# Mutations in a minibinder against the HD-GYP domain of RpfG

The binder covers a surface of RpfG made of a loop with exposed backbone and aromatic side chains, a helix face rich in alanine and tyrosine, and a polar patch holding a histidine and an arginine. The target is the HD-GYP domain of this cyclic di-GMP phosphodiesterase response regulator from Xanthomonas campestris pv. campestris. The binder is an 88-residue minibinder that meets it with a helix, several strands and their connecting loops. Every structure and every effect on binding described here comes from computation, and none from experiment.

Target sequence: VEERERETLSRLARAIEYRDGGTSAFLERMSHVAGLVAEQLGLSEEEVRIIEMAAPLHDMGKIAIPDSVLLKPGKLTEDEMNVMKRHPRIGYELLSGSQNRFIQVGALIALRHHERYDGSGYPDGLVGEAIPLEARIVAVADVFDALLSARPYKEAWTMDAALAYLYAQRGRLFDPRCVDALLRGRAQLEQICGQFST

Starting binder: LSKYGEMFKELEKRAEEVVELFEKYGFKLEKVDYALLYEDLVIGLTFTKGNKVFYVKLHNTDIVDTVVYDGEVYEYNREEIEELVKKA

In silico complex, binder last:
Amino acid sequence: VEERERETLSRLARAIEYRDGGTSAFLERMSHVAGLVAEQLGLSEEEVRIIEMAAPLHDMGKIAIPDSVLLKPGKLTEDEMNVMKRHPRIGYELLSGSQNRFIQVGALIALRHHERYDGSGYPDGLVGEAIPLEARIVAVADVFDALLSARPYKEAWTMDAALAYLYAQRGRLFDPRCVDALLRGRAQLEQICGQFST
Amino acid sequence: LSKYGEMFKELEKRAEEVVELFEKYGFKLEKVDYALLYEDLVIGLTFTKGNKVFYVKLHNTDIVDTVVYDGEVYEYNREEIEELVKKA
Repeated sequence: VEERERETLSRLARAIEYRDGGTSAFLERMSHVAGLVAEQLGLSEEEVRIIEMAAPLHDMGKIAIPDSVLLKPGKLTEDEMNVMKRHPRIGYELLSGSQNRFIQVGALIALRHHERYDGSGYPDGLVGEAIPLEARIVAVADVFDALLSARPYKEAWTMDAALAYLYAQRGRLFDPRCVDALLRGRAQLEQICGQFST
Repeated sequence: LSKYGEMFKELEKRAEEVVELFEKYGFKLEKVDYALLYEDLVIGLTFTKGNKVFYVKLHNTDIVDTVVYDGEVYEYNREEIEELVKKA
């Protein structure tokens, strides 16, 4: 039951990523990067595995975002942005109440992955360590993966340019410890990215 | 700098001003990077001169524009960055 539940949600997460213009490979790479950050922070092998399995669920709430908002290029209006900003809470609601530990962690990540370390994020404006660690880890991994992902409108950034962006936003967008953990794992990060080069 | 049309148009105007500043002091623009991160548009500019590398990141939202050089992070301010680039 728990394995079937996990597989079903993983397939749904991939479908949502395709709708959002990504691929399942992007989700898989992001998951490994989140695991690397967790490992470099000294989390247990079990916690690392849970974060890796849960990270793909972060955007589940986008299932309820209409195409006119989700796929709009460029700047969203204030009303469209308010619609988009609902996906963390929608994702939490879809995933909450499970007895499955990875889904419980996935719900937490979905709710909090757009909080910013300096408190300027959403949905609740949590500051610093009030943001669950798992969400702080995924926030770093998600943005790193997005920068390295080629899309119809952009080429992939170099790893150095992407890491420079994360470094510059330490303490603002991102938990400094999570960014520093990613940088400590640079060699392993290169191995992960070599497996998913596209 | 107009590769993605109207989506990045305003941000590209700011990027061109930055390119002019760096080129004035002999830096070469190695790469222009684009990203849409949720609600935020980002242009990344990589400048080199010999072994020196500057990473400049510009945003269309409330996220601060930054310069990374020699392991240090600076907030973008034209006068202060011009002095940094001149001395580099």

In the starting design, the binder's first strand runs along the target loop from Y153 to W157, held by backbone hydrogen bonds from binder Y34 and L36. Binder residues 38 to 40 face target M81, H114 and R116, while the later strands cover the target helix around A164, Y165 and A168. Each variant is compared with its parent, the best design up to that point.

1. K31W in the first strand, combined with V64R in a loop, scores far below the parent. In the parent, binder K31 donates a hydrogen bond to the backbone of target A156, and binder V64 rests against target R172 while its backbone bonds to target Q169. The variant cannot be placed reliably on the target, so its contacts are unknown. Tryptophan may be unable to reproduce the lysine's bond, and an arginine beside target R172 may be repelled, but the two effects cannot be separated. Neither mutation is kept.

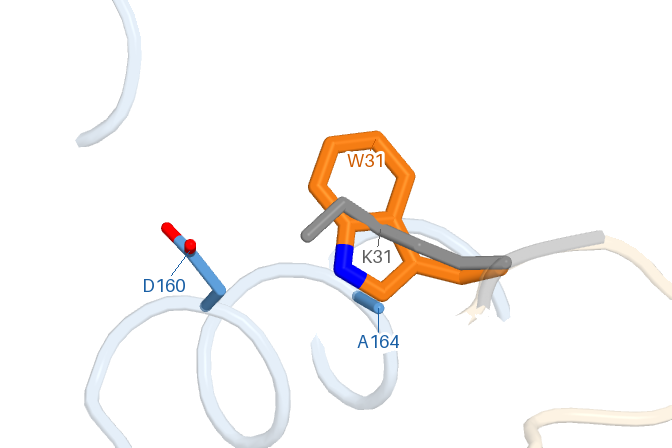
Close-up of K31W near target D160 and A164, with the old binder laid onto the new pose, the old side chain in gray, the new one in orange and target residues in blue. Dashes in these pictures mark polar contacts in a single prediction; the text goes by what most predictions agree on, which may be fewer bonds.

2. With E23K in the first helix and T66F in the fourth strand, predicted affinity decreases sharply. Binder E23 has no lasting contact with the target, whereas binder T66 lies against target A168. The model gives no dependable arrangement for the new complex. A plausible reading is that the alanine lets the strand approach too closely to leave room for a phenyl ring, although the charge reversal at position 23 could also contribute. Both mutations are dropped.

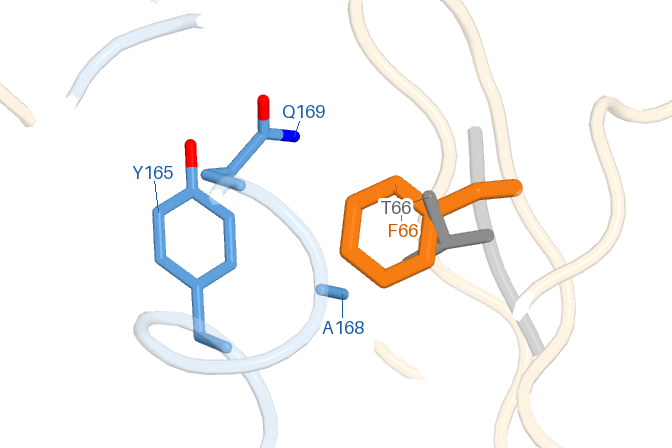
Close-up of T66F with target Y165, A168 and Q169.

3. E39N, in the loop after the first strand, leaves predicted affinity about the same. Binder E39 touches target M81. The shorter, neutral asparagine keeps that contact, adds target K75 and L76, and hydrogen bonds to the L76 backbone. Elsewhere some contacts appear and others go, including that of binder I63 with target R116. The richer local contacts bring no net advantage, and the starting design remains the parent.

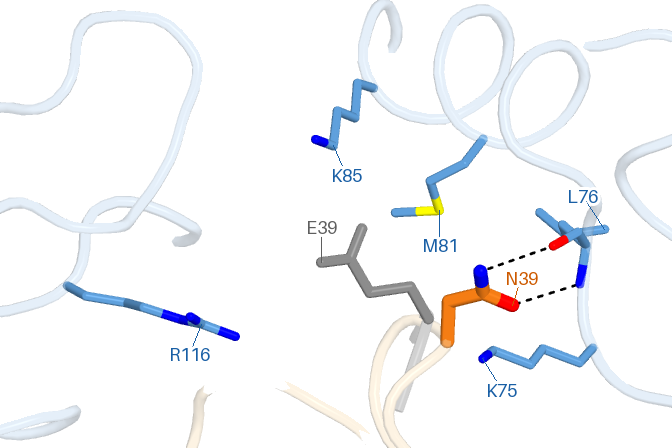
Close-up of E39N with target K75, L76, M81, K85 and R116.

4. K31Y on its own is predicted to bind far worse. The tyrosine leans on target T158 and gives up the lysine's hydrogen bond to the backbone of target A156. Further along the strand, binder L36 loses its backbone bond to target Y153, while binder Y34 gains one to target K154. This suggests that a slender, flexible donor at position 31 helps align the strand with the target loop, and that a bulky ring disturbs the pairing. K31 stays.

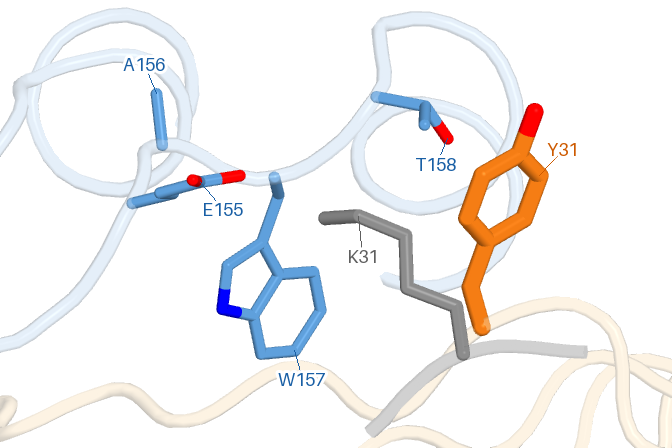
Close-up of K31Y with target E155, A156, W157 and T158.

5. E75V, in the fifth strand, causes a large decrease in predicted affinity. Binder E75 forms a salt bridge with target R172, which a short, uncharged valine cannot do. The variant's position on the target is too uncertain for new contacts to be read. Because this is a single mutation, the loss belongs to position 75, and the missing charge pair is the likeliest cause. The glutamate is retained.

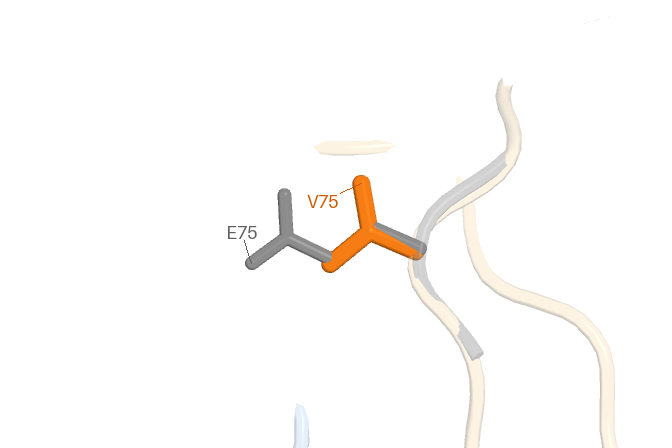
Close-up of E75V, with the old binder laid onto the new pose and no target residues drawn.

6. E39N together with V42I, in the second strand, scores slightly above the parent. Binder N39 again reaches target K75, L76 and M81 and bonds to the L76 backbone. Binder V42 touches only target W157, whereas isoleucine, one carbon larger, also reaches target Y165. The hydrogen bond from binder H59 to target Y165 and the salt bridge from binder D62 to target R116 are lost. Since E39N alone is neutral, the gain probably comes from fuller hydrophobic packing at position 42, or from the combination. This variant becomes the parent.

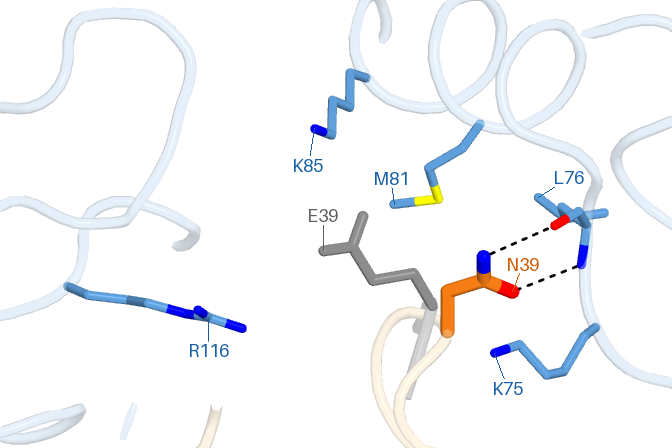
Close-up of E39N in this variant, with target K75, L76, M81, K85 and R116.

7. Predicted affinity increases slightly with Y38D, in the loop after the first strand. Binder Y38 lies against target H114 and V143 and hydrogen bonds to target D142. The aspartate exchanges these contacts for a salt bridge with target R116, along with a hydrogen bond and packing against target Y122. A small carboxylate that pairs with the arginine and accepts a hydrogen bond appears to suit this polar patch a little better than a large ring. Y38D is carried forward.

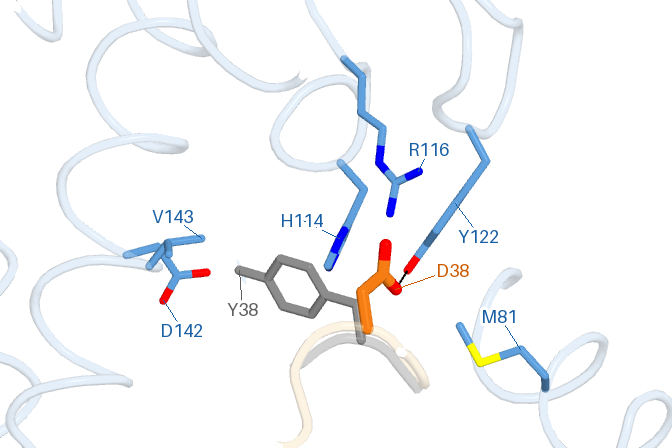
Close-up of Y38D with target M81, H114, R116, Y122, D142 and V143.

8. N39E, which restores the starting residue, scores about level with the parent. The asparagine's hydrogen bond and packing with target L76 disappear, while the glutamate stays on target M81 and forms a salt bridge with target K85. One polar interaction seems to stand in for the other, in agreement with variant 3. The parent keeps N39.

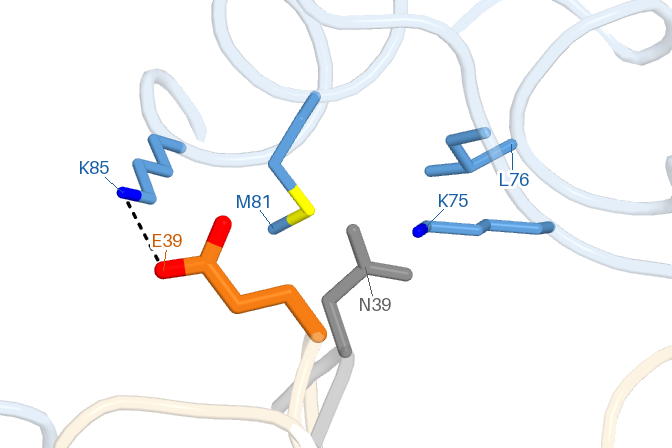
Close-up of N39E with target K75, L76, M81 and K85.

9. The first-strand mutation Y34M is predicted to bind worse. Tyrosine and methionine make the same backbone hydrogen bond to target W157, so the direct contacts do not explain the result. Elsewhere, packing is lost between binder F8 and target Y153, binder L36 and target K75, and binder H59 and target Y165. The ring may support the binder's own structure in a way that a flexible methionine does not. The mutation is not kept.

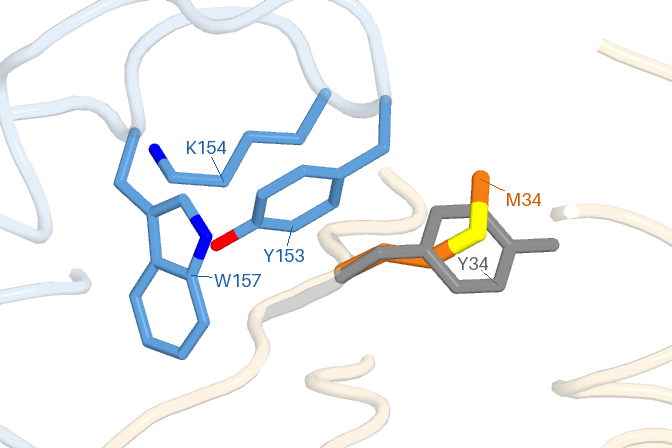
Close-up of Y34M with target Y153, K154 and W157.

10. Pairing D33E in the first strand with N60Y in a loop gives a variant that scores far below the parent. Like the aspartate, binder E33 sits against target W157, and it adds a hydrogen bond to the backbone of target T158. Binder N60 only grazes target K75, whereas Y60 settles against it. Meanwhile binder M7 and L36 lose contact with target G74, and L36 also leaves target K75. The larger side chains may gain their contacts at the expense of the surrounding fit, but neither can be blamed alone. Both are discarded.

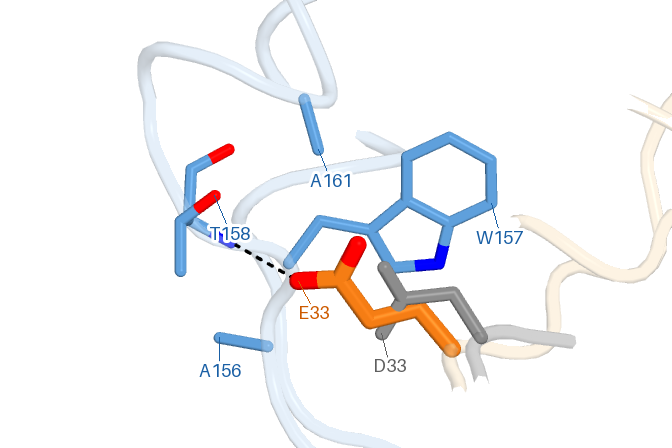
Close-up of D33E with target A156, W157, T158 and A161.

11. Predicted affinity decreases when F8W in the first helix is combined with the loop mutation D38W. Binder F8 lies against target Y153, which the larger tryptophan hardly reaches. Binder W38 hydrogen bonds to target H114 and contacts both H114 and V143, but gives up the aspartate's interactions with target R116 and Y122. That fits the preference for a carboxylate seen in variant 7, though the poorer contact at position 8 may matter too. The parent is unchanged.

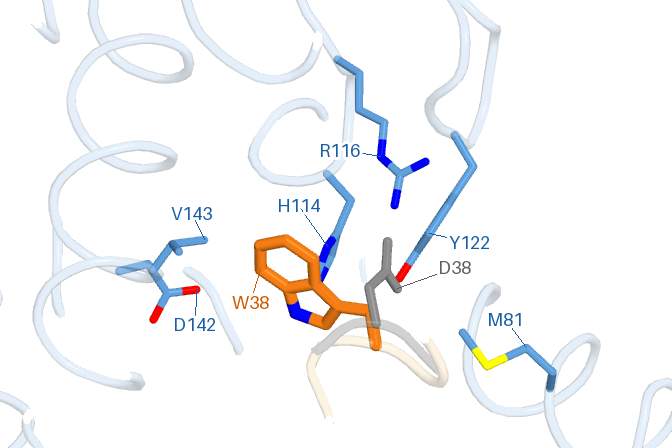
Close-up of D38W with target M81, H114, R116, Y122, D142 and V143.

12. Y4L, in the first helix, makes no appreciable difference to predicted binding. Binder Y4 touches target P73, P152 and Y153, and leucine retains only Y153. The proline contacts therefore seem to add little, and a smaller hydrophobic side chain appears sufficient here. Y4 remains in the parent.

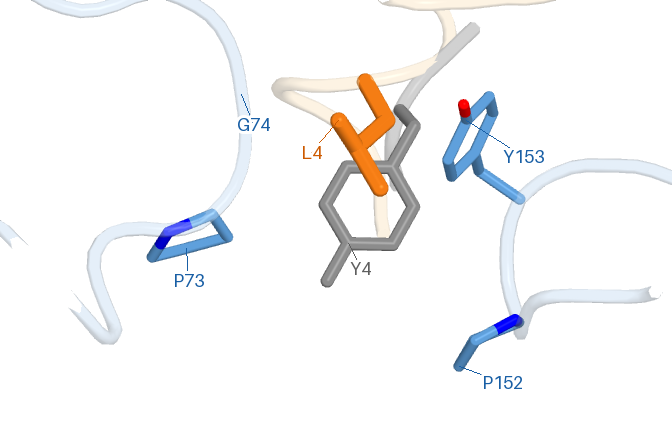
Close-up of Y4L with target P73, G74, P152 and Y153.

13. With K57F in the third strand, the design is predicted to bind better. Binder K57 lies along target W157 and Y165 with no salt bridge to the target. Phenylalanine keeps both aromatic neighbours and extends to target A164 and A168. Hydrogen bonds also appear from binder D38 to target H114 and from binder H59 to target Y165. The ring probably fills this nonpolar surface more completely and avoids the cost of partly burying a charge. K57F joins the parent.

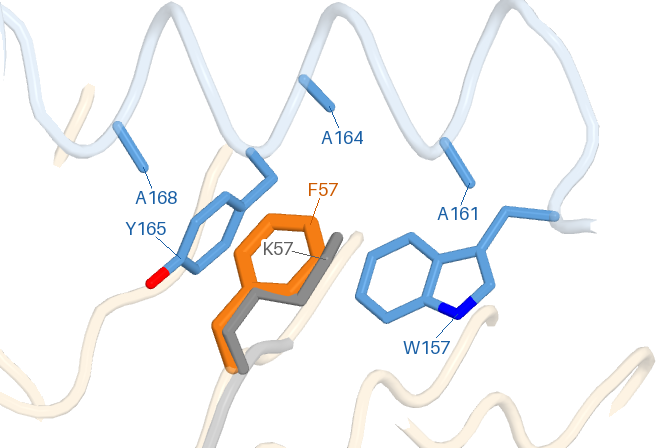
Close-up of K57F with target W157, A161, A164, Y165 and A168.

14. Y34F, in the first strand, scores about the same as the parent. The backbone hydrogen bond to target W157 persists. Contacts shift around the first helix, where binder K3 gains a salt bridge with target E155 and binder F8 leaves target Y153. Set beside Y34M, the result suggests that the aromatic ring matters at position 34 and its hydroxyl is dispensable. The parent keeps Y34.

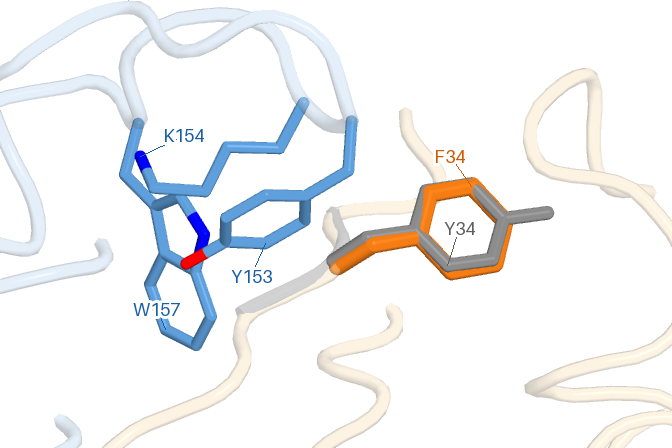
Close-up of Y34F with target Y153, K154 and W157.

The best design overall is variant 13, which carries Y38D, E39N, V42I and K57F. Its interface is modelled with confidence, and it is predicted to bind far better than the starting design.

Final binder: LSKYGEMFKELEKRAEEVVELFEKYGFKLEKVDYALLDNDLIIGLTFTKGNKVFYVFLHNTDIVDTVVYDGEVYEYNREEIEELVKKA

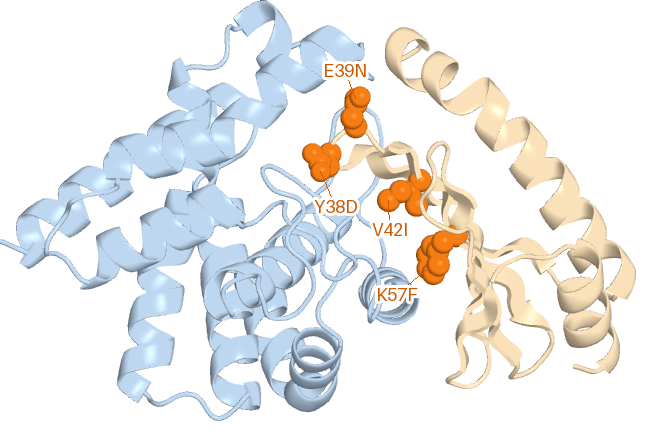
The whole final complex, with the target in pale blue, the binder in pale orange and the side chains that differ from the start as orange spheres.

The predictions favor a binder whose first strand stays paired with the target loop from Y153 to W157, through the backbone of binder residues 34 and 36 and a lysine at position 31. They also favor hydrophobic side chains over target W157, A164, Y165 and A168, most clearly phenylalanine at binder position 57 and probably isoleucine at 42. Acidic residues suit the target's arginines, with binder E75 facing R172 and binder D38 and D40 facing R116. There is some freedom elsewhere in the binder: position 34 takes tyrosine or phenylalanine, position 39 asparagine or glutamate, and position 4 tyrosine or leucine.

The single mutations argue against tyrosine at binder position 31, methionine at 34 and valine in place of the acid at 75. Tryptophan at 8, 31 or 38, lysine at 23, glutamate at 33, tyrosine at 60, arginine at 64 and phenylalanine at 66 appear only in pairs that score below their parents, so each is suspect without being individually established. In these models, added bulk helps on the nonpolar patch beside target W157 and Y165, while new contacts elsewhere are no assurance of higher predicted affinity.